Mutating a minibinder against Mini-ribonuclease 3

The target was Mini-ribonuclease 3 from the Terrabacteria group.

Target sequence: MAPQMSEESLNPAQPQKSNKGWFSFDPSKPVEQLPPLALAYMGDAIHEVAIRQYLLSGKNLRPHHLHRSSTSFVSAGAQAKILAHLEPSLTEAESNVVRQGRNAKSGTIPKNASVIDYRYATAWECLLGYLYYKGEHARMEQLITEGIRHLEKQS

Starting binder sequence: QSHFYRRLARAKMQLQYAKDTYYEYEDHYYDHGGDDDDADDVLRAYRARQRALRVFVRLLAQL

Structure prediction before any mutation:
């Protein structure tokens, strides 16, 4: 006589990576259906938090230093450098998210801005938002940490 | 549809530009000792960033 299986053991595996962010607020759509710019909206905040936490872990906490250092890490140019450095080490899924974020087209750009930098920055933010909602926090930290290390070497 | 997504992408780029501009003015303020004119420039850039953020978020909320 085969053992009777419970409803839970017979169900498909529940989505374990649906919104594993810091808080219990689920997005209104599954992560895979969130538009790239919605992911970038979240990723922008994640990048800012990471940089501020990094800077506050340093020796110089004077407001002047924190503001100058923040500019070096949070600009579109800085984010573009991070993504370009990390791109060879991305998984197929991560590369696909980056491609979607990079393909968000706009119209007229400011005279002294680089379209490539803005597209790459948006792609980086898309990747962070994606990893955040998938609950890939260790991966997200790994990429952010290497990105920071890369920017430090270029100063 | 495609018009909406182009507006949203433009708003994102405008927001990123406003953020970068704010950082540049803030950096200049601290690099040069900061006077009232430099402080006014920082405040103006901050306000422009907040306006761009509101536009982007308003469009994003229509998804």
């Amino acid at each position: 006589m085969a053992p009777q299986m419970s409803e839970e053991s017979l169900n498909p595996a529940q989505p374990q990576k649906s919104n594993k962010g810091w808080f219990s607020f689920d997005p209104s759509k599954p992560v895979e259906q969130l538009p790239p710019l919605a992911l970038a909206y979240m990723g922008d905040a994640i990048h800012e938090v990471a940089i501020r936490q990094y800077l506050l872990s340093g020796k110089n906490l004077r407001p002047h230093h924190l503001h100058r250092s923040s500019t070096s890490f949070v600009s579109a140019g800085a984010q573009a450098k991070i993504l370009a450095h990390l791109e060879p080490s991305l998984t197929e899924a991560e590369s696909n998210v980056v491609r979607q974020g990079r393909n968000a087209k706009s119209g007229t750009i400011p005279k002294n801005a680089s379209v490539i930098d803005y597209r790459y920055a948006t792609a980086w933010e898309c990747l962070l938002g994606y990893l955040y909602y998938k609950g890939e926090h260790a991966r997200m930290e790994q990429l952010i940490t290497e990105g920071i290390r890369h920017l430090e070497k270029q100063s | 549809q495609s018009h909406f997504y182009r507006r949203l992408a433009r708003a994102k780029m405008q927001l990123q530009y406003a953020k970068d501009t704010y950082y540049e003015y803030e950096d200049h303020y601290y690099d040069h000792g900061g006077d009232d004119d430099d402080a006014d420039d920082v405040l103006r850039a901050y306000r422009a960033r907040q306006r761009a953020l509101r536009v982007f978020v308003r469009l994003l909320a229509q998804l």

All structures and binding outcomes here were predicted by a model, and none was measured in an experiment.

Candidate 1. Y5E/E26R changed the binder's first helix, where Y5 had no steady target contact and E26 packed against and hydrogen-bonded to target H67. The pair was predicted to stabilize the complex and was carried forward. E5 found no steady partner, while R26 stayed against target H67 and hydrogen-bonded to target T71. Arginine's reach may have helped, though its effect was not separated from that of Y5E.

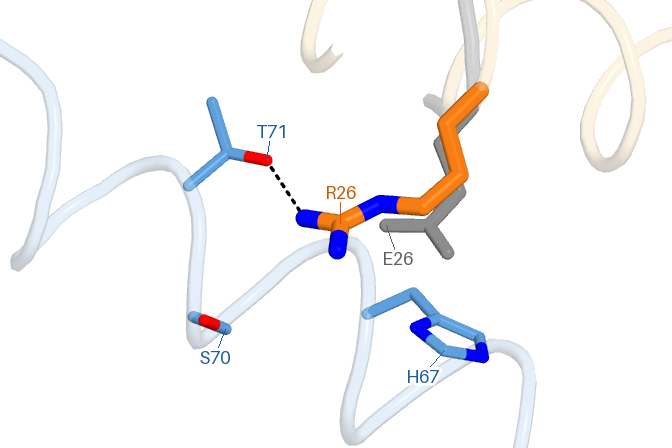
E26R near target H67, S70 and T71, with the old side chain gray, the new one orange and target residues blue. Here and below, any dashes link polar atoms that lie close in one sampled model; the text counts only contacts that most of the models share.

Candidate 2. R6E/D20N replaced an arginine that grazed target K105 and S106 and an aspartate hydrogen-bonded to the backbone of target A76. It ranked about level with the best design so far and was not kept. E6 lay against target G107, and N20 preserved the backbone bond while packing against target S75 and A76. That bond apparently did not need a negative charge.

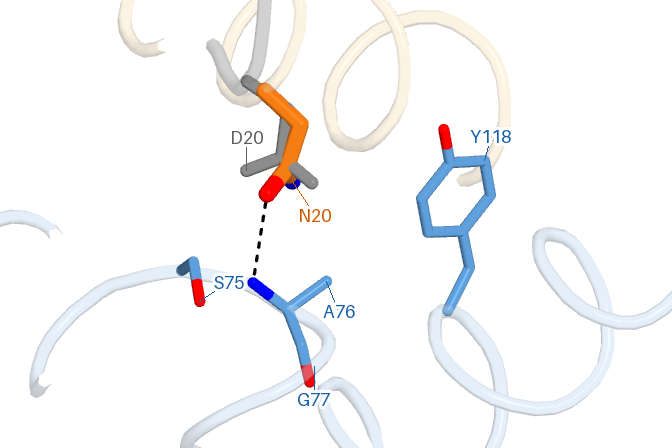
D20N beside target S75, A76, G77 and Y118.

Candidate 3. Before M13L/L63R, binder M13 rested on target S106, Y118 and R119, and the terminal L63 on target P35. The ranking hardly moved, and neither mutation was retained. L13 touched only target Y118, while R63 still met target P35. Both positions seemed tolerant, unless opposing effects cancelled.

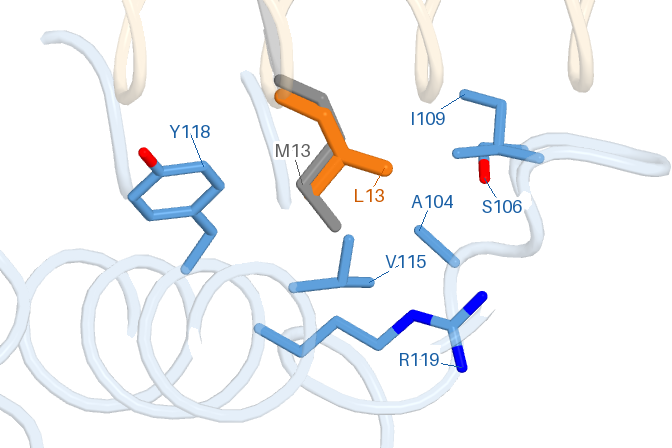
M13L among target S106, I109, Y118 and R119.

Candidate 4. Q16L/D27E altered a glutamine lying against target Y118 and an aspartate that contacted target R68 and hydrogen-bonded to target T71. It scored below the best design so far and was dropped. L16 kept the tyrosine contact, but E27 only brushed its two partners. Glutamate's extra methylene may have placed the carboxylate poorly.

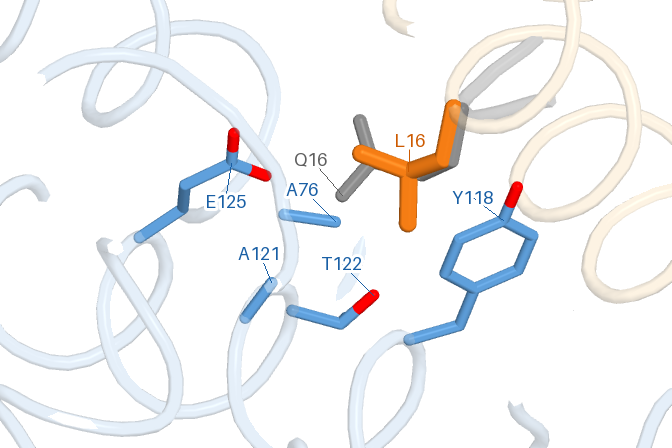
Q16L near target A76, Y118, T122 and E125.

Candidate 5. In R10K/L60P, the original R10 hydrogen-bonded to the backbone of target S106, and L60, in the binder's second helix, covered target L37, A38 and Y41. The calculation strongly disfavored the pair, which was discarded. The binder could no longer be placed reliably. Proline lacks a backbone NH and plausibly disrupted the helix at this hydrophobic patch, although R10K may have contributed.

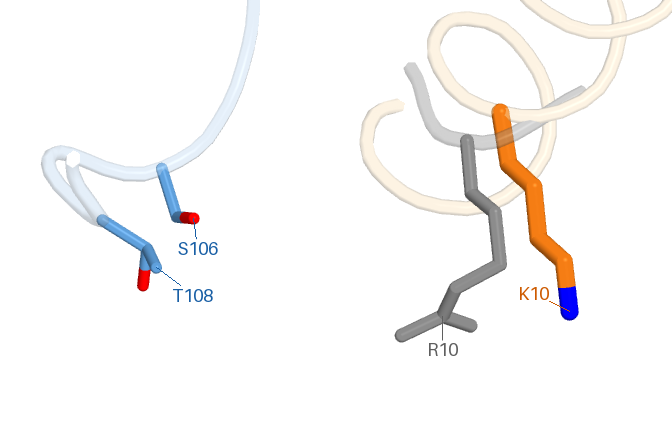
R10K beside target S106 and T108.

Candidate 6. R6A/D27E shortened the arginine that skimmed target K105 and S106 and lengthened the aspartate engaging target R68 and T71. It ranked far lower and was set aside. Binder A6 remained marginal, and E27 formed a salt bridge with target R68 but lost target T71. Binder R26 also lost its bond to that threonine, and binder R10 its bond to target S106. A second setback involving D27E suggested that the shorter acid fitted better.

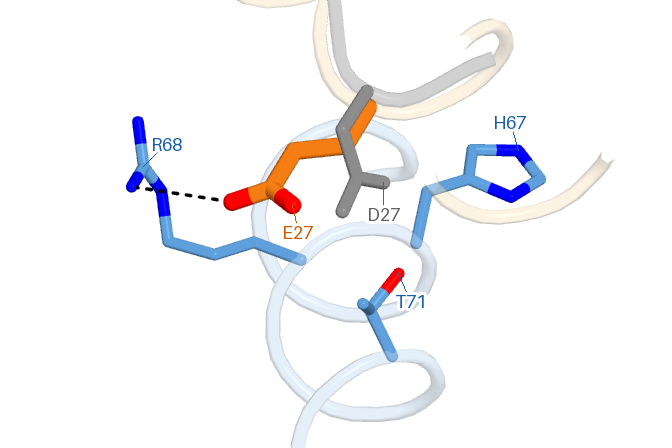
D27E with target H67, R68 and T71.

Candidate 7. Q16L/L43R changed the glutamine against target Y118 and a second-helix leucine with no steady target contact. It scored above the best design so far, and both mutations were adopted. L16 packed against target Y118, while R43 stayed out of the interface. Leucine may suit the aromatic surface, though the contacts did not show which mutation helped. The result also pointed to D27E as the likelier liability in candidate 4.

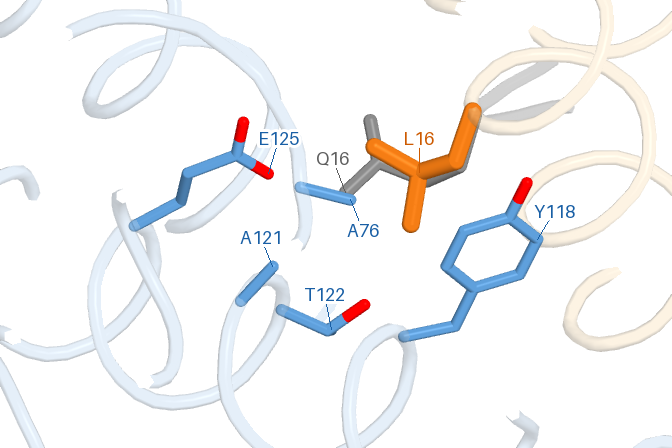
Q16L among target Y118, A121, T122 and E125.

Candidate 8. K12N/Y17H replaced a lysine that lay along target L37 and T122 and salt-bridged to target E125, plus a tyrosine touching target P110 and Y118. It was predicted to destabilize the complex greatly and was rejected. N12 kept target L37 and hydrogen-bonded to target T122, but the salt bridge was gone. H17 retained its packing and added a hydrogen bond to target Y118. These neutral bonds probably could not replace the charge pair.

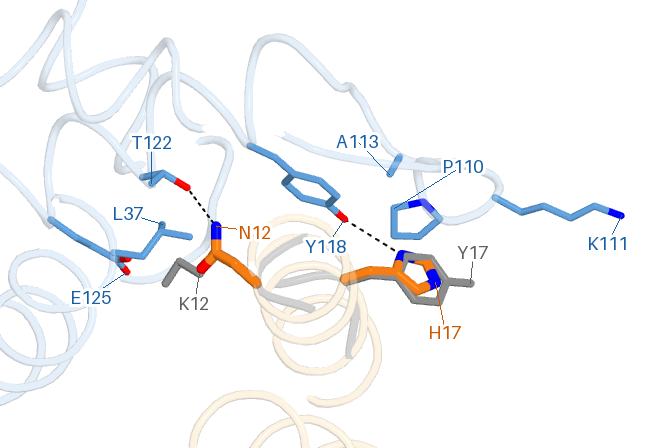
Y17H and K12N with target L37, P110, Y118, T122 and E125.

Candidate 9. Y30Q/F56K exchanged two binder aromatics: Y30 packed against target H64 and H67, hydrogen-bonding to the latter, and F56 sat on target L37 and Y41. Far inferior by the score, it was not kept. No dependable binding arrangement emerged. Putting a charge on the hydrophobic patch was a likely cost, perhaps compounded by losing the tyrosine ring.

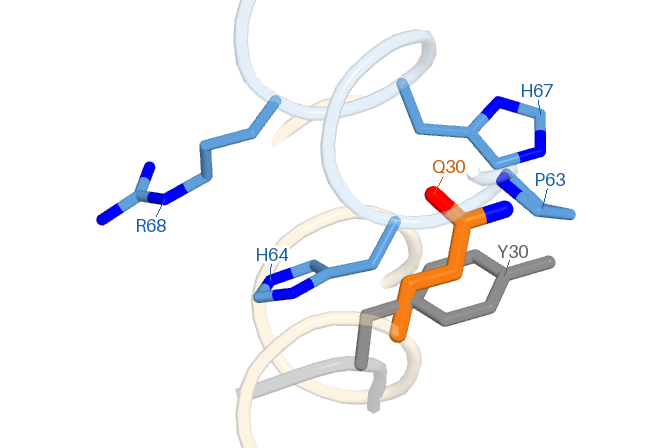
Y30Q laid onto the earlier design's pose, near target P63, H64, H67 and R68.

Candidate 10. Before E5Y/R26L, binder E5 grazed target K105, and binder R26 hydrogen-bonded to target T71 and the backbone of target H67. The candidate scored far below the best design so far and was dropped. Y5 had no steady partner, and L26 touched target H67 without either bond. Leucine's inability to hydrogen-bond may have mattered, as may the removal of an acid near the target lysine.

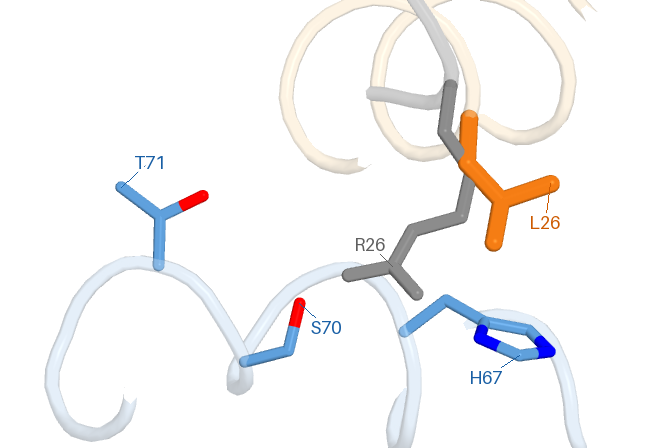
R26L beside target H67, S70 and T71.

Candidate 11. R6F/K12I put hydrophobic residues in place of R6, at the fringe of target K105 and S106, and K12, the partner of target L37, T122 and E125. It ranked much lower and was discarded. The model could not settle on a placement for the binder. Isoleucine cannot pair with target E125, so, as in candidate 8, losing the lysine seemed the likelier cause.

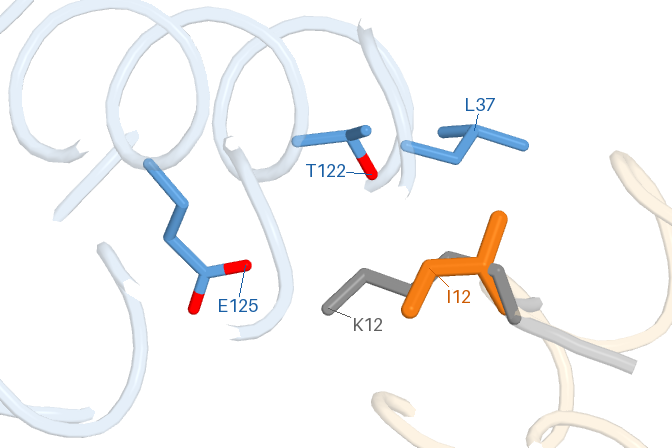
K12I with target L37, T122 and E125.

Candidate 12. D31E/L53F changed an aspartate that hydrogen-bonded to target H64 and salt-bridged to target R68, along with a leucine lacking steady target contact. The calculation disfavored it, and it was left behind. F53 reached target Y41, and E31 kept the salt bridge but lost the histidine bond. Binder Y30 also lost its bond to target H67. The disturbed polar network may have outweighed the added packing.

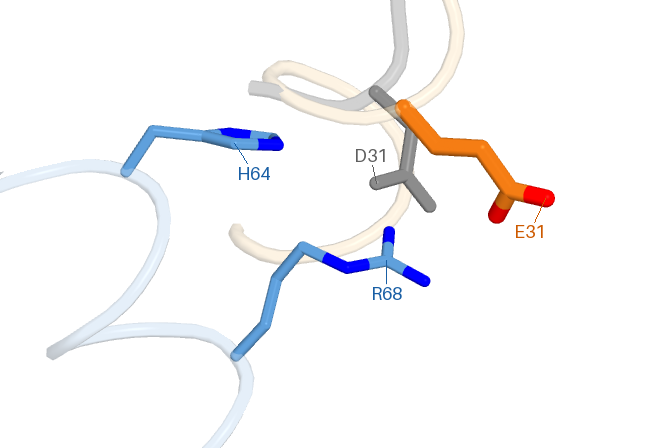
D31E beside target H64 and R68.

Candidate 13. T21V/L63A altered a first-helix threonine with no steady target partner and the terminal leucine on target P35. It ranked higher and became the best design so far. V21 remained outside the interface, while the backbone of A63 hydrogen-bonded to target K29. Binder D20 switched from target S75 and A76 to target Y118. Either a smaller terminal residue or an adjustment of the helix around valine could have been responsible.

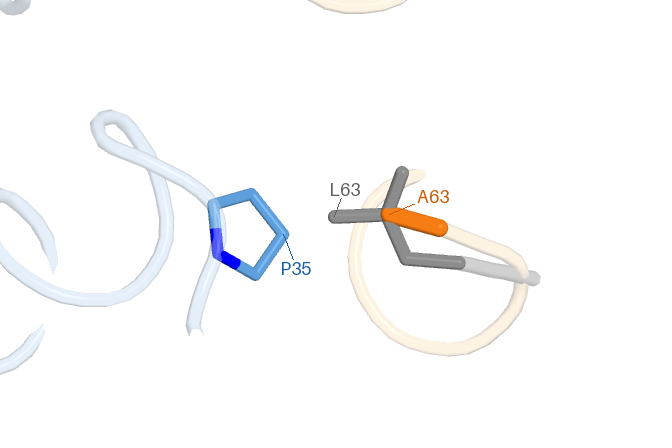
L63A next to target P35.

Candidate 14. Y17K/R26K placed lysines where binder Y17 met target N112 and Y118 and binder R26 met target H67. The pair was predicted to destabilize the complex substantially and was not retained. The binder shifted, with K17 touching only target Y118 and K26 still on target H67. Binder Q1 lost target K105, and binder A9 lost target S106. The ring, the guanidinium group or both may have helped hold the helix in position.

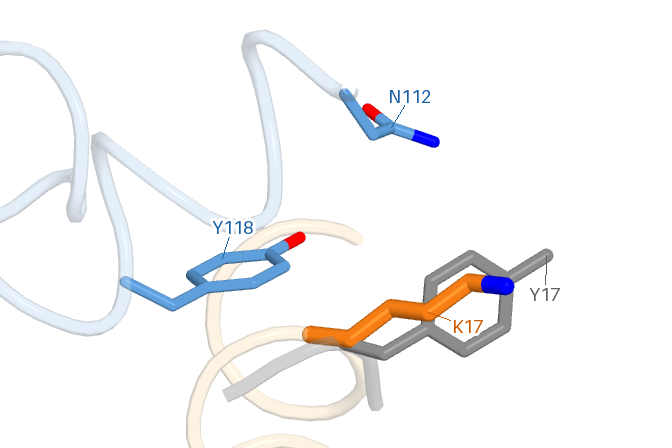
Y17K with target N112 and Y118.

Candidate 15. In F56I/A63S, the phenylalanine had covered target L37 and Y41, and the alanine backbone had bonded to target K29. It proved far inferior by the score and was rejected. I56 made no steady contact, S63 only skimmed target K29 and P35, and binder L60 lost target L37. Hydrophobicity alone seemed insufficient at position 56, where isoleucine lacked the ring's reach, though the terminal bond was lost too.

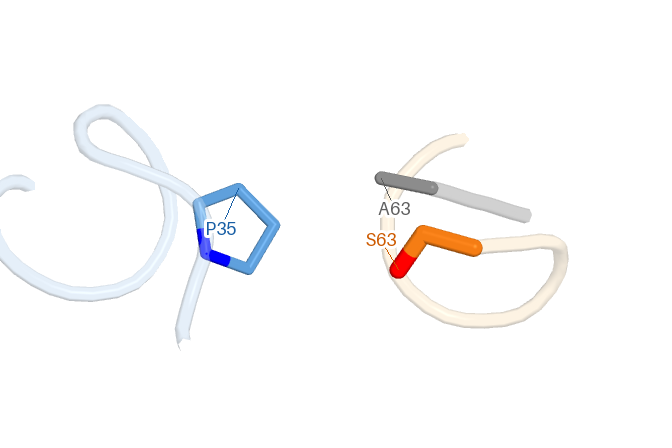
A63S next to target P35.

Candidate 16. K19E/F56W reversed the charge of a lysine salt-bridged to target D44 and enlarged the ring on target L37 and Y41. It was heavily disfavored by the calculation and dropped. The predicted placement was too uncertain to assign contacts. Repulsion from target D44 and crowding by tryptophan were both plausible.

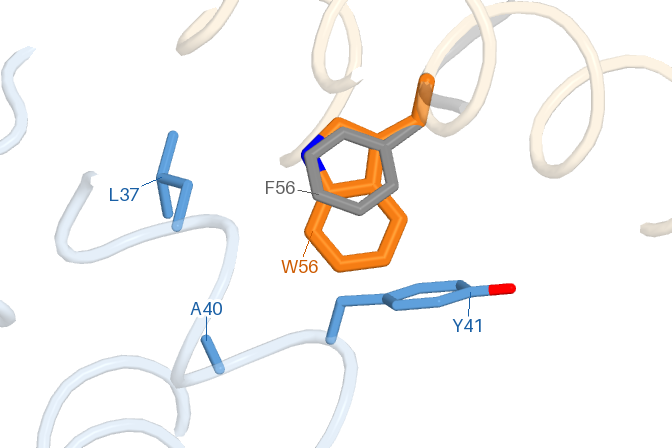
F56W laid onto the earlier design's pose, near target L37, A40 and Y41.

Candidate 17. L16Q/V21T restored two starting residues, replacing L16 against target Y118 and V21, which had no steady partner. It scored below the best design so far, so leucine and valine stayed. Q16 still touched target Y118 and T21 gained no contact, but binder D20 left that tyrosine for target S75 and A76. At least one of the nonpolar residues appeared useful, perhaps by influencing how the helix sat.

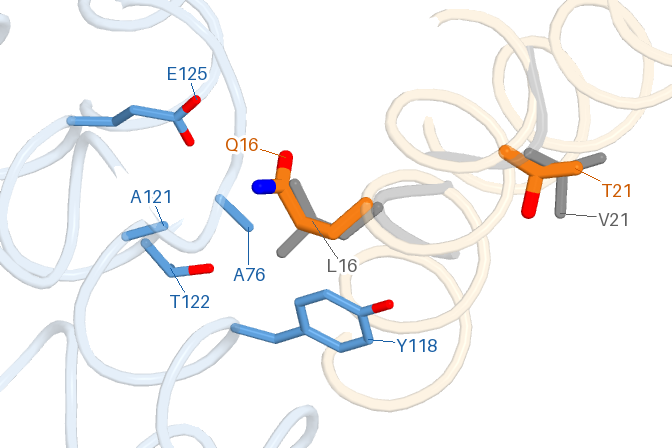
L16Q and V21T with target A76, Y118, T122 and E125.

Candidate 18. M13F/Y30Q replaced the methionine on target Y118 and the tyrosine on target H64 and H67. It ranked lower and was not adopted. F13 spread across target S106, I109, Y118 and R119. Q30 kept both histidine contacts but lost a backbone hydrogen bond to target H64, while binder Q1 and D20 lost their bonds to target K105 and Y118, respectively. Broader packing at position 13 apparently did not compensate.

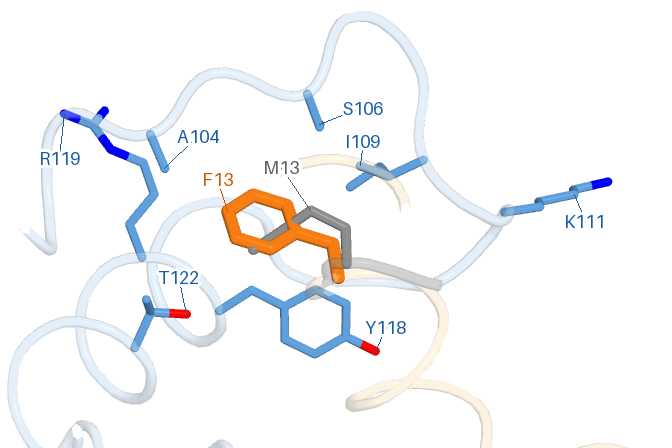
M13F among target S106, I109, Y118 and R119.

The best design overall was candidate 13, carrying Y5E/Q16L/T21V/E26R/L43R/L63A. It ranked far higher than the start, and its interface was predicted with confidence.

Final binder sequence: QSHFERRLARAKMQLLYAKDVYYEYRDHYYDHGGDDDDADDVRRAYRARQRALRVFVRLLAQA

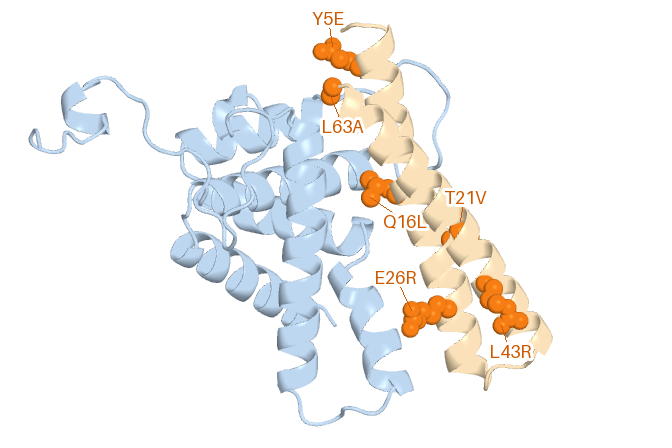
The whole final complex, with the target pale blue, the binder pale orange and side chains that differ from the start as orange spheres.

The predictions favored a first helix that matched the target's charges, with binder K12 against target E125, K19 against target D44, and the short acids D27 and D31 against target R68. Binder M13, L16, Y17 and D20 gathered around target Y118, combining nonpolar packing with a hydrogen bond. Farther along, the preferred binder residues were a long, polar R26 at target H67 and an aromatic Y30 across target H64 and H67. On the second helix, hydrophobic F56, V57 and L60 covered the patch formed by target L37, A38 and Y41, and the small terminal A63 offered its backbone to target K29.

The predictions argued against removing the binder's positive charge at 12 or 19, lengthening the acids at 27 or 31, replacing the tyrosines at 17 or 30, trading R26 for leucine or lysine, putting proline at 60, or exchanging F56 for a charged, smaller or bulkier side chain. Because the mutations came in pairs, each of these single-position preferences remained an inference.